# Fitting a nanobody to a Caballeronia methyltransferase

The target is a class I SAM-dependent methyltransferase from Caballeronia, possibly a single domain of it. Its site combines helices and loops, with hydrophobic side chains lying among polar ones.

Target sequence: MSWTAGYNNSVAYTTGFYQEQSPTYLNACLVMQRVAPPSIEKFTYCELGFGQGLTSLILAATHPQGDFYACDFNPVHVLAAASIRDEAKLSNLTLPENSFGELAQGKVELPMFDYITMHGIISWISDETRAQIVQFLKRYLKPGGVVQVSYNAMPGLAQVLPLRRSRRGYA

Starting binder, a 117-residue nanobody: QVQLQESGGGLVQPGGSLRLSCAASGSISSKNVMGWYRQAPGKQREPVAISFNTGVTLYAEPVKGRFTISRDNAQNKVYLQMNSLKPEDTAVYYCWLVQVGGAEASWGQGTQVTVSS

Numbering runs sequentially along each chain, without an antibody scheme. The binder's CDR2 loop meets the target's helical L57, I58, A61, I84, E87 and A88, while CDR3 reaches target F17, Q19, T24, I58 and T62.

All structures and binding changes here are computed rather than measured. Each candidate adds one binder mutation to the running best, initially the starting design.

## 1. G102D

Problem: G102, in CDR3, only grazes target T24. Should G102D be avoided?

Solution: No, it boosts predicted binding and is carried forward. D102 also just grazes T24, so its own contacts do not explain the gain. Elsewhere, binder E104 picks up target Y25, and binder V98 loses target T62.

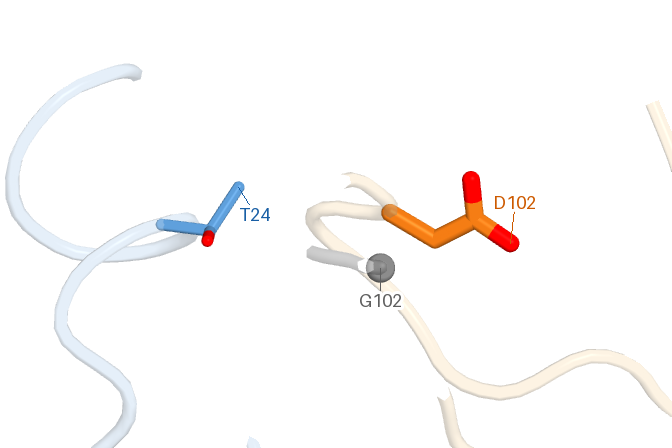
G102D beside target T24, with the old side chain gray, the new one orange and target residues blue. These views use one predicted model apiece and draw its polar contacts as dashes; the text follows the consensus of the predictions, so the two can differ.

## 2. F52W

Problem: F52, in CDR2, rests against target L57, I58 and A61. In which direction does F52W shift affinity?

Solution: Downward; affinity is predicted to drop. W52 keeps L57 and I58 and hydrogen-bonds to the L57 backbone, but loses A61, while binder V98 regains target T62. The larger ring may fit less well despite its hydrogen bond.

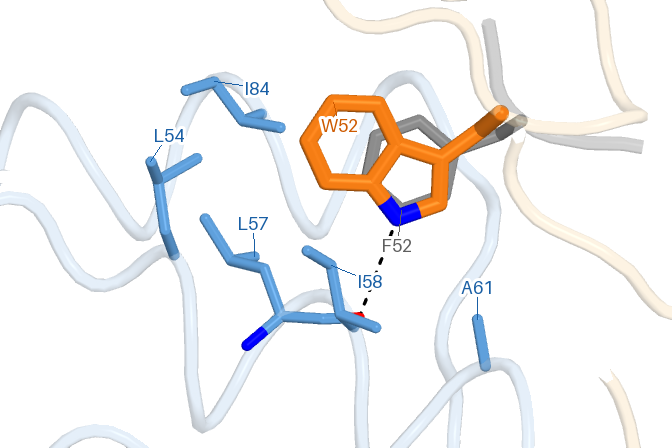
F52W among target L54, L57, I58, A61 and I84.

## 3. F52M

Problem: F52M replaces the same ring, lying on target L57, I58 and A61, with a flexible chain. Is it expected to increase affinity?

Solution: No; a decrease is expected. M52 merely brushes target L57, A61 and L90, suggesting that hydrophobicity cannot substitute for the ring's shape.

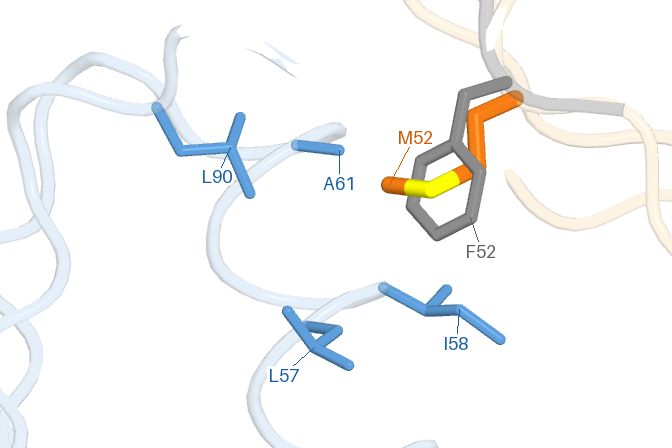
F52M with target L57, I58, A61 and L90.

## 4. L58G

Problem: Binder L58, in CDR2, sits against target I84. Is the L58G candidate worse at binding than the running best?

Solution: Yes, it is predicted to be far worse. No reliable bound arrangement emerges. Glycine removes the hydrophobic side chain, which probably helps anchor CDR2.

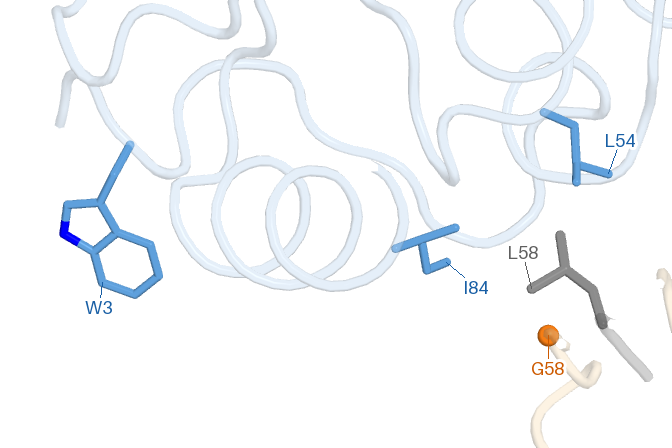
L58G with target W3, L54 and I84.

## 5. Y59F

Problem: Y59, in CDR2, makes no consistent target contact. Is Y59F an upgrade over the running best?

Solution: No, it is a predicted sideways move, and Y59 stays. F59 also lacks a lasting contact, so the hydroxyl appears unimportant to the interface.

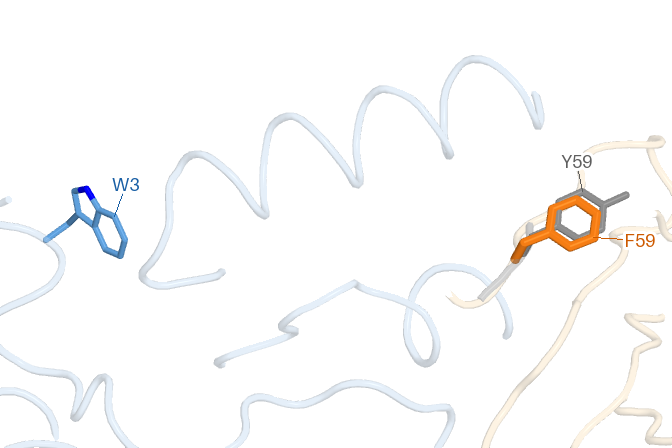
Y59F with target W3.

## 6. F52E

Problem: F52E puts a carboxylate where the CDR2 ring meets target L57, I58 and A61. What is the expected binding outcome?

Solution: Binding is predicted to be greatly impaired relative to the running best, and the binder cannot be placed with confidence. Burying a charge against these nonpolar residues is probably costly.

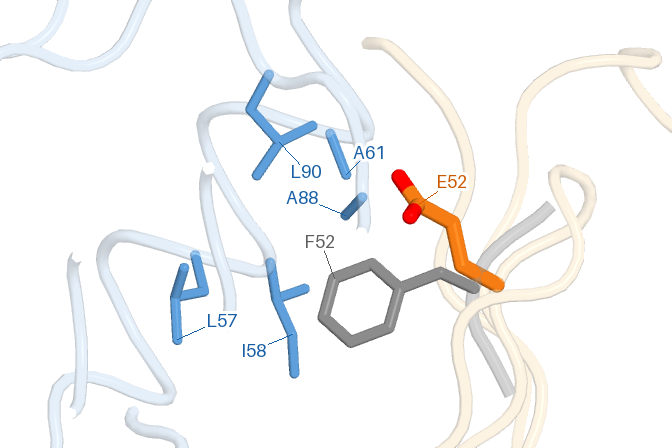
F52E, laid onto the earlier design's pose, with target L57, I58, A61, A88 and L90.

## 7. V98N

Problem: V98, in CDR3, lies against target F17 and I58. Should V98N be avoided?

Solution: Yes, predicted binding drops sharply, leaving no dependable model of the complex. Asparagine's amide needs hydrogen-bond partners, which this hydrophobic patch presumably fails to supply.

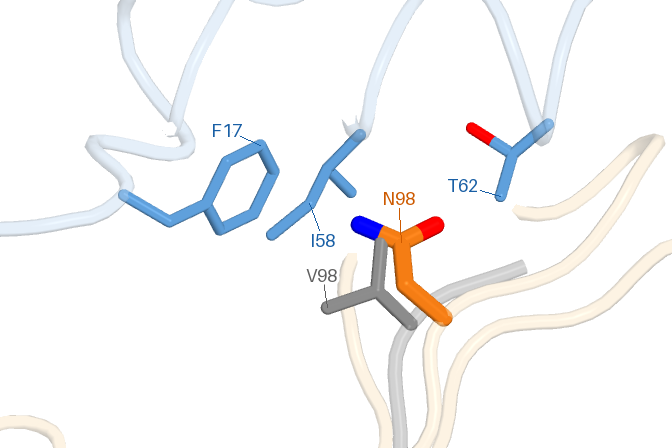
V98N with target F17, I58 and T62.

## 8. G101T

Problem: G101, in CDR3, skims target T24. Predict the direction in which G101T shifts affinity.

Solution: Downward; modelled affinity falls. T101 holds no steady contact, although the backbone of binder V100 gains a hydrogen bond to T24. The loop may need glycine's conformational freedom here.

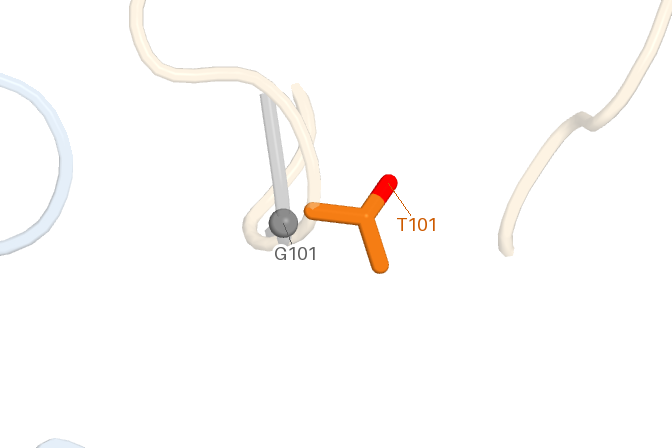
G101T, with no target residue close enough to be drawn.

## 9. V33L

Problem: V33, in CDR1, nestles against target I58. Is V33L expected to increase affinity?

Solution: No; a large decrease is expected, and the binder's placement becomes uncertain. Leucine is also hydrophobic, so the likely trouble is its greater length or different branching in a snug space.

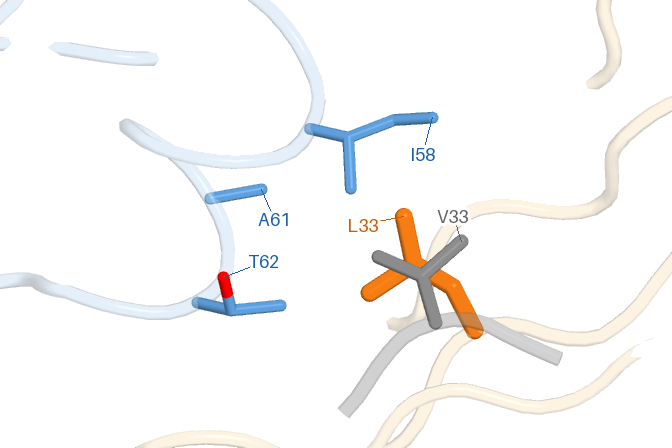
V33L with target I58, A61 and T62.

## 10. L58S

Problem: L58S swaps the CDR2 leucine touching target I84 for a small polar residue. Is this candidate worse at binding than the running best?

Solution: Yes, it is computed to be much worse, with no convincing bound pose. Serine and glycine both fare badly, which points to the loss of leucine's nonpolar bulk more than to glycine's flexibility.

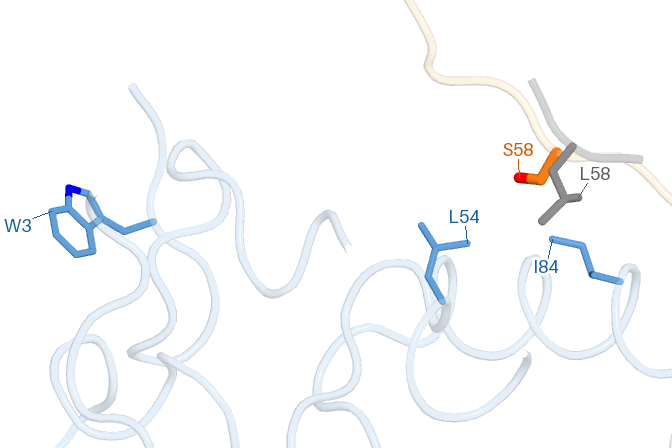
L58S with target W3, L54 and I84.

## 11. Q99E

Problem: Q99, in CDR3, makes glancing contact with target T62. Is Q99E an upgrade for binding?

Solution: No, it is a large predicted downgrade. E99 still only grazes T62. Binder Y37 gains a hydrogen bond to the target F17 backbone, binder V98 meets T62, and binder G101 bonds to T62 backbone to backbone. However, binder E104 loses target Q19 and Y25. Perhaps another negative charge alongside D102 and E104 rearranges CDR3.

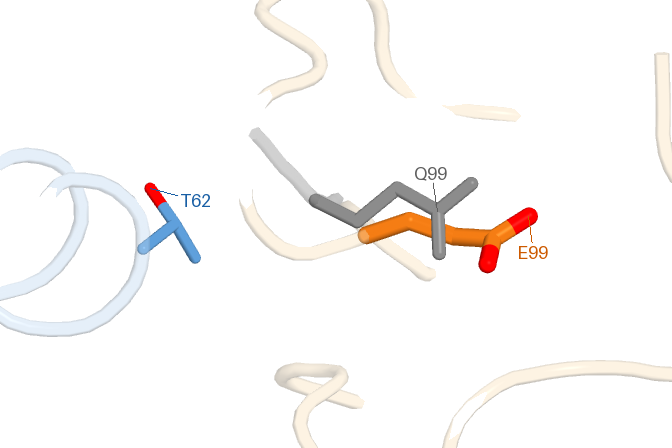
Q99E beside target T62.

## 12. V100L

Problem: V100, in CDR3, scarcely reaches target T62. Report the expected binding outcome of V100L.

Solution: Binding is expected to improve, and this candidate becomes the running best. L100 settles against target T62 and H63, so its longer side chain seems to close a gap.

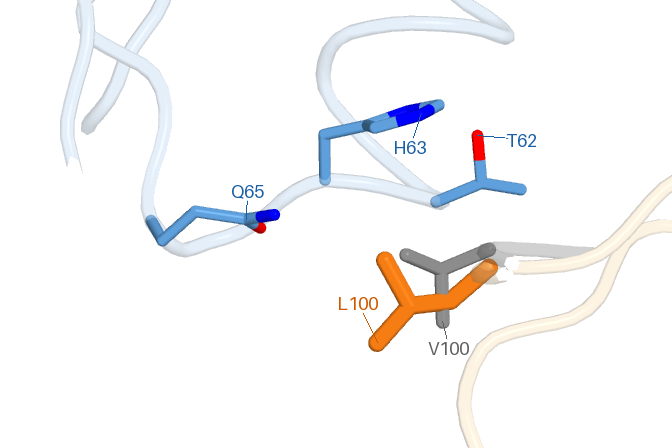
V100L with target T62, H63 and Q65.

## 13. F52I

Problem: F52I substitutes a branched aliphatic chain for the CDR2 ring covering target L57, I58 and A61. Should it be avoided?

Solution: Yes, predicted binding drops. I52 retains only a faint contact with A61, probably lacking phenylalanine's reach and flat face.

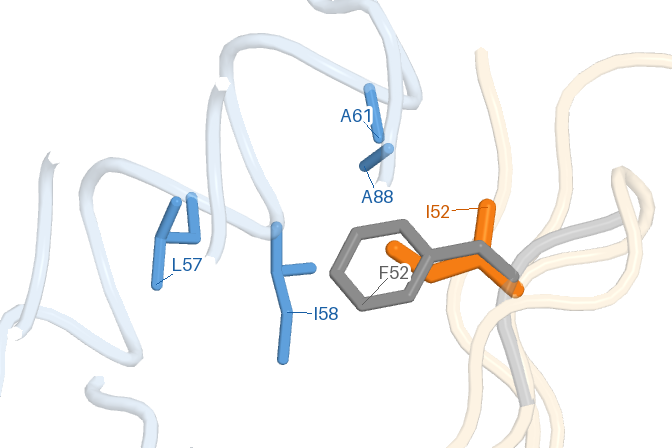
F52I with target L57, I58, A61 and A88.

## 14. V98F

Problem: In the running best, CDR3's V98 now leans only on target F17. In which direction does V98F shift affinity?

Solution: Upward; affinity is predicted to rise, and the mutation is kept. F98 contacts target F17, I58, L59 and T62. Filling this patch apparently outweighs two lost contacts, binder I50 with target L54 and binder E104 with target Y25.

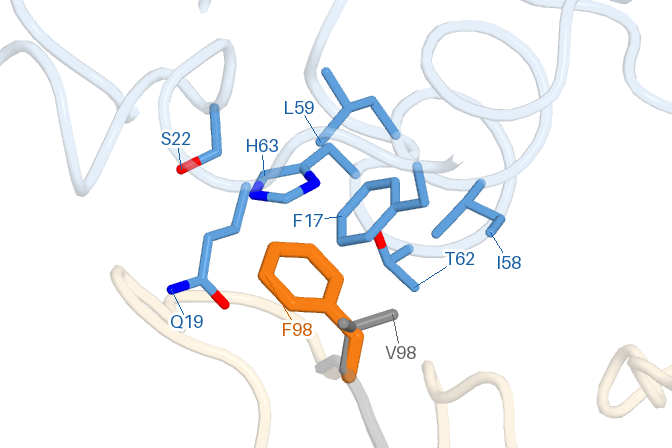
V98F among target residues including F17, I58, L59 and T62.

## 15. F98L

Problem: F98, in CDR3, spans target F17, I58, L59 and T62. Is F98L expected to increase affinity?

Solution: No; a steep decrease is expected. L98 keeps F17 and T62 but loses I58 and L59. Binder K31, L100 and A103 also lose target T62, H63 and Y25, respectively. The ring may both fill the patch and steady its neighbours.

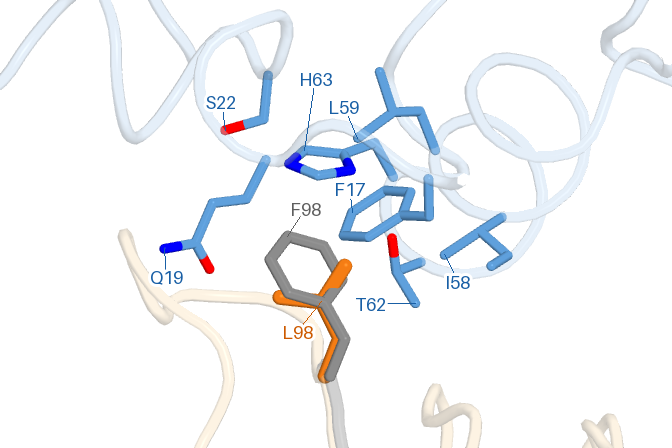
F98L among target residues including F17, I58, L59 and T62.

## The final design and what the target wants

The overall best is candidate 14, V98F/V100L/G102D. It is predicted to bind far better than the start, with a confidently modelled interface.

Final sequence: QVQLQESGGGLVQPGGSLRLSCAASGSISSKNVMGWYRQAPGKQREPVAISFNTGVTLYAEPVKGRFTISRDNAQNKVYLQMNSLKPEDTAVYYCWLFQLGDAEASWGQGTQVTVSS

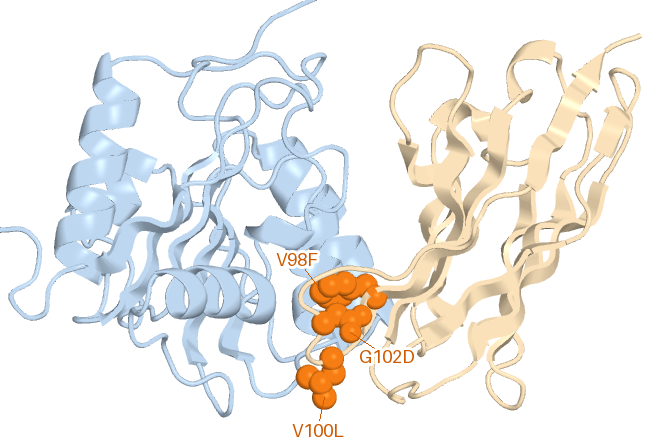
The final complex, with the target pale blue, the binder pale orange and the V98F/V100L/G102D side chains as orange spheres.

The predictions favor a closely fitted hydrophobic core around target I58 and F17, formed by binder V33, F52, W96 and F98. Among the residues tried, they prefer phenylalanine at binder positions 52 and 98, compact valine at 33, and leucine at 58 to cover target I84.

Further along CDR3, they favor leucine at 100 to reach target T62 and H63, glycine at 101, and aspartate at 102, whose benefit has no clear structural explanation. The backbones of binder G101 and A105 hydrogen-bond to target T24 and Q19, respectively.

They argue against polar or charged side chains in the hydrophobic contacts, shrinking binder L58 or F98, enlarging V33 or F52, trading the ring at 52 for an open chain, and placing glutamate at 99.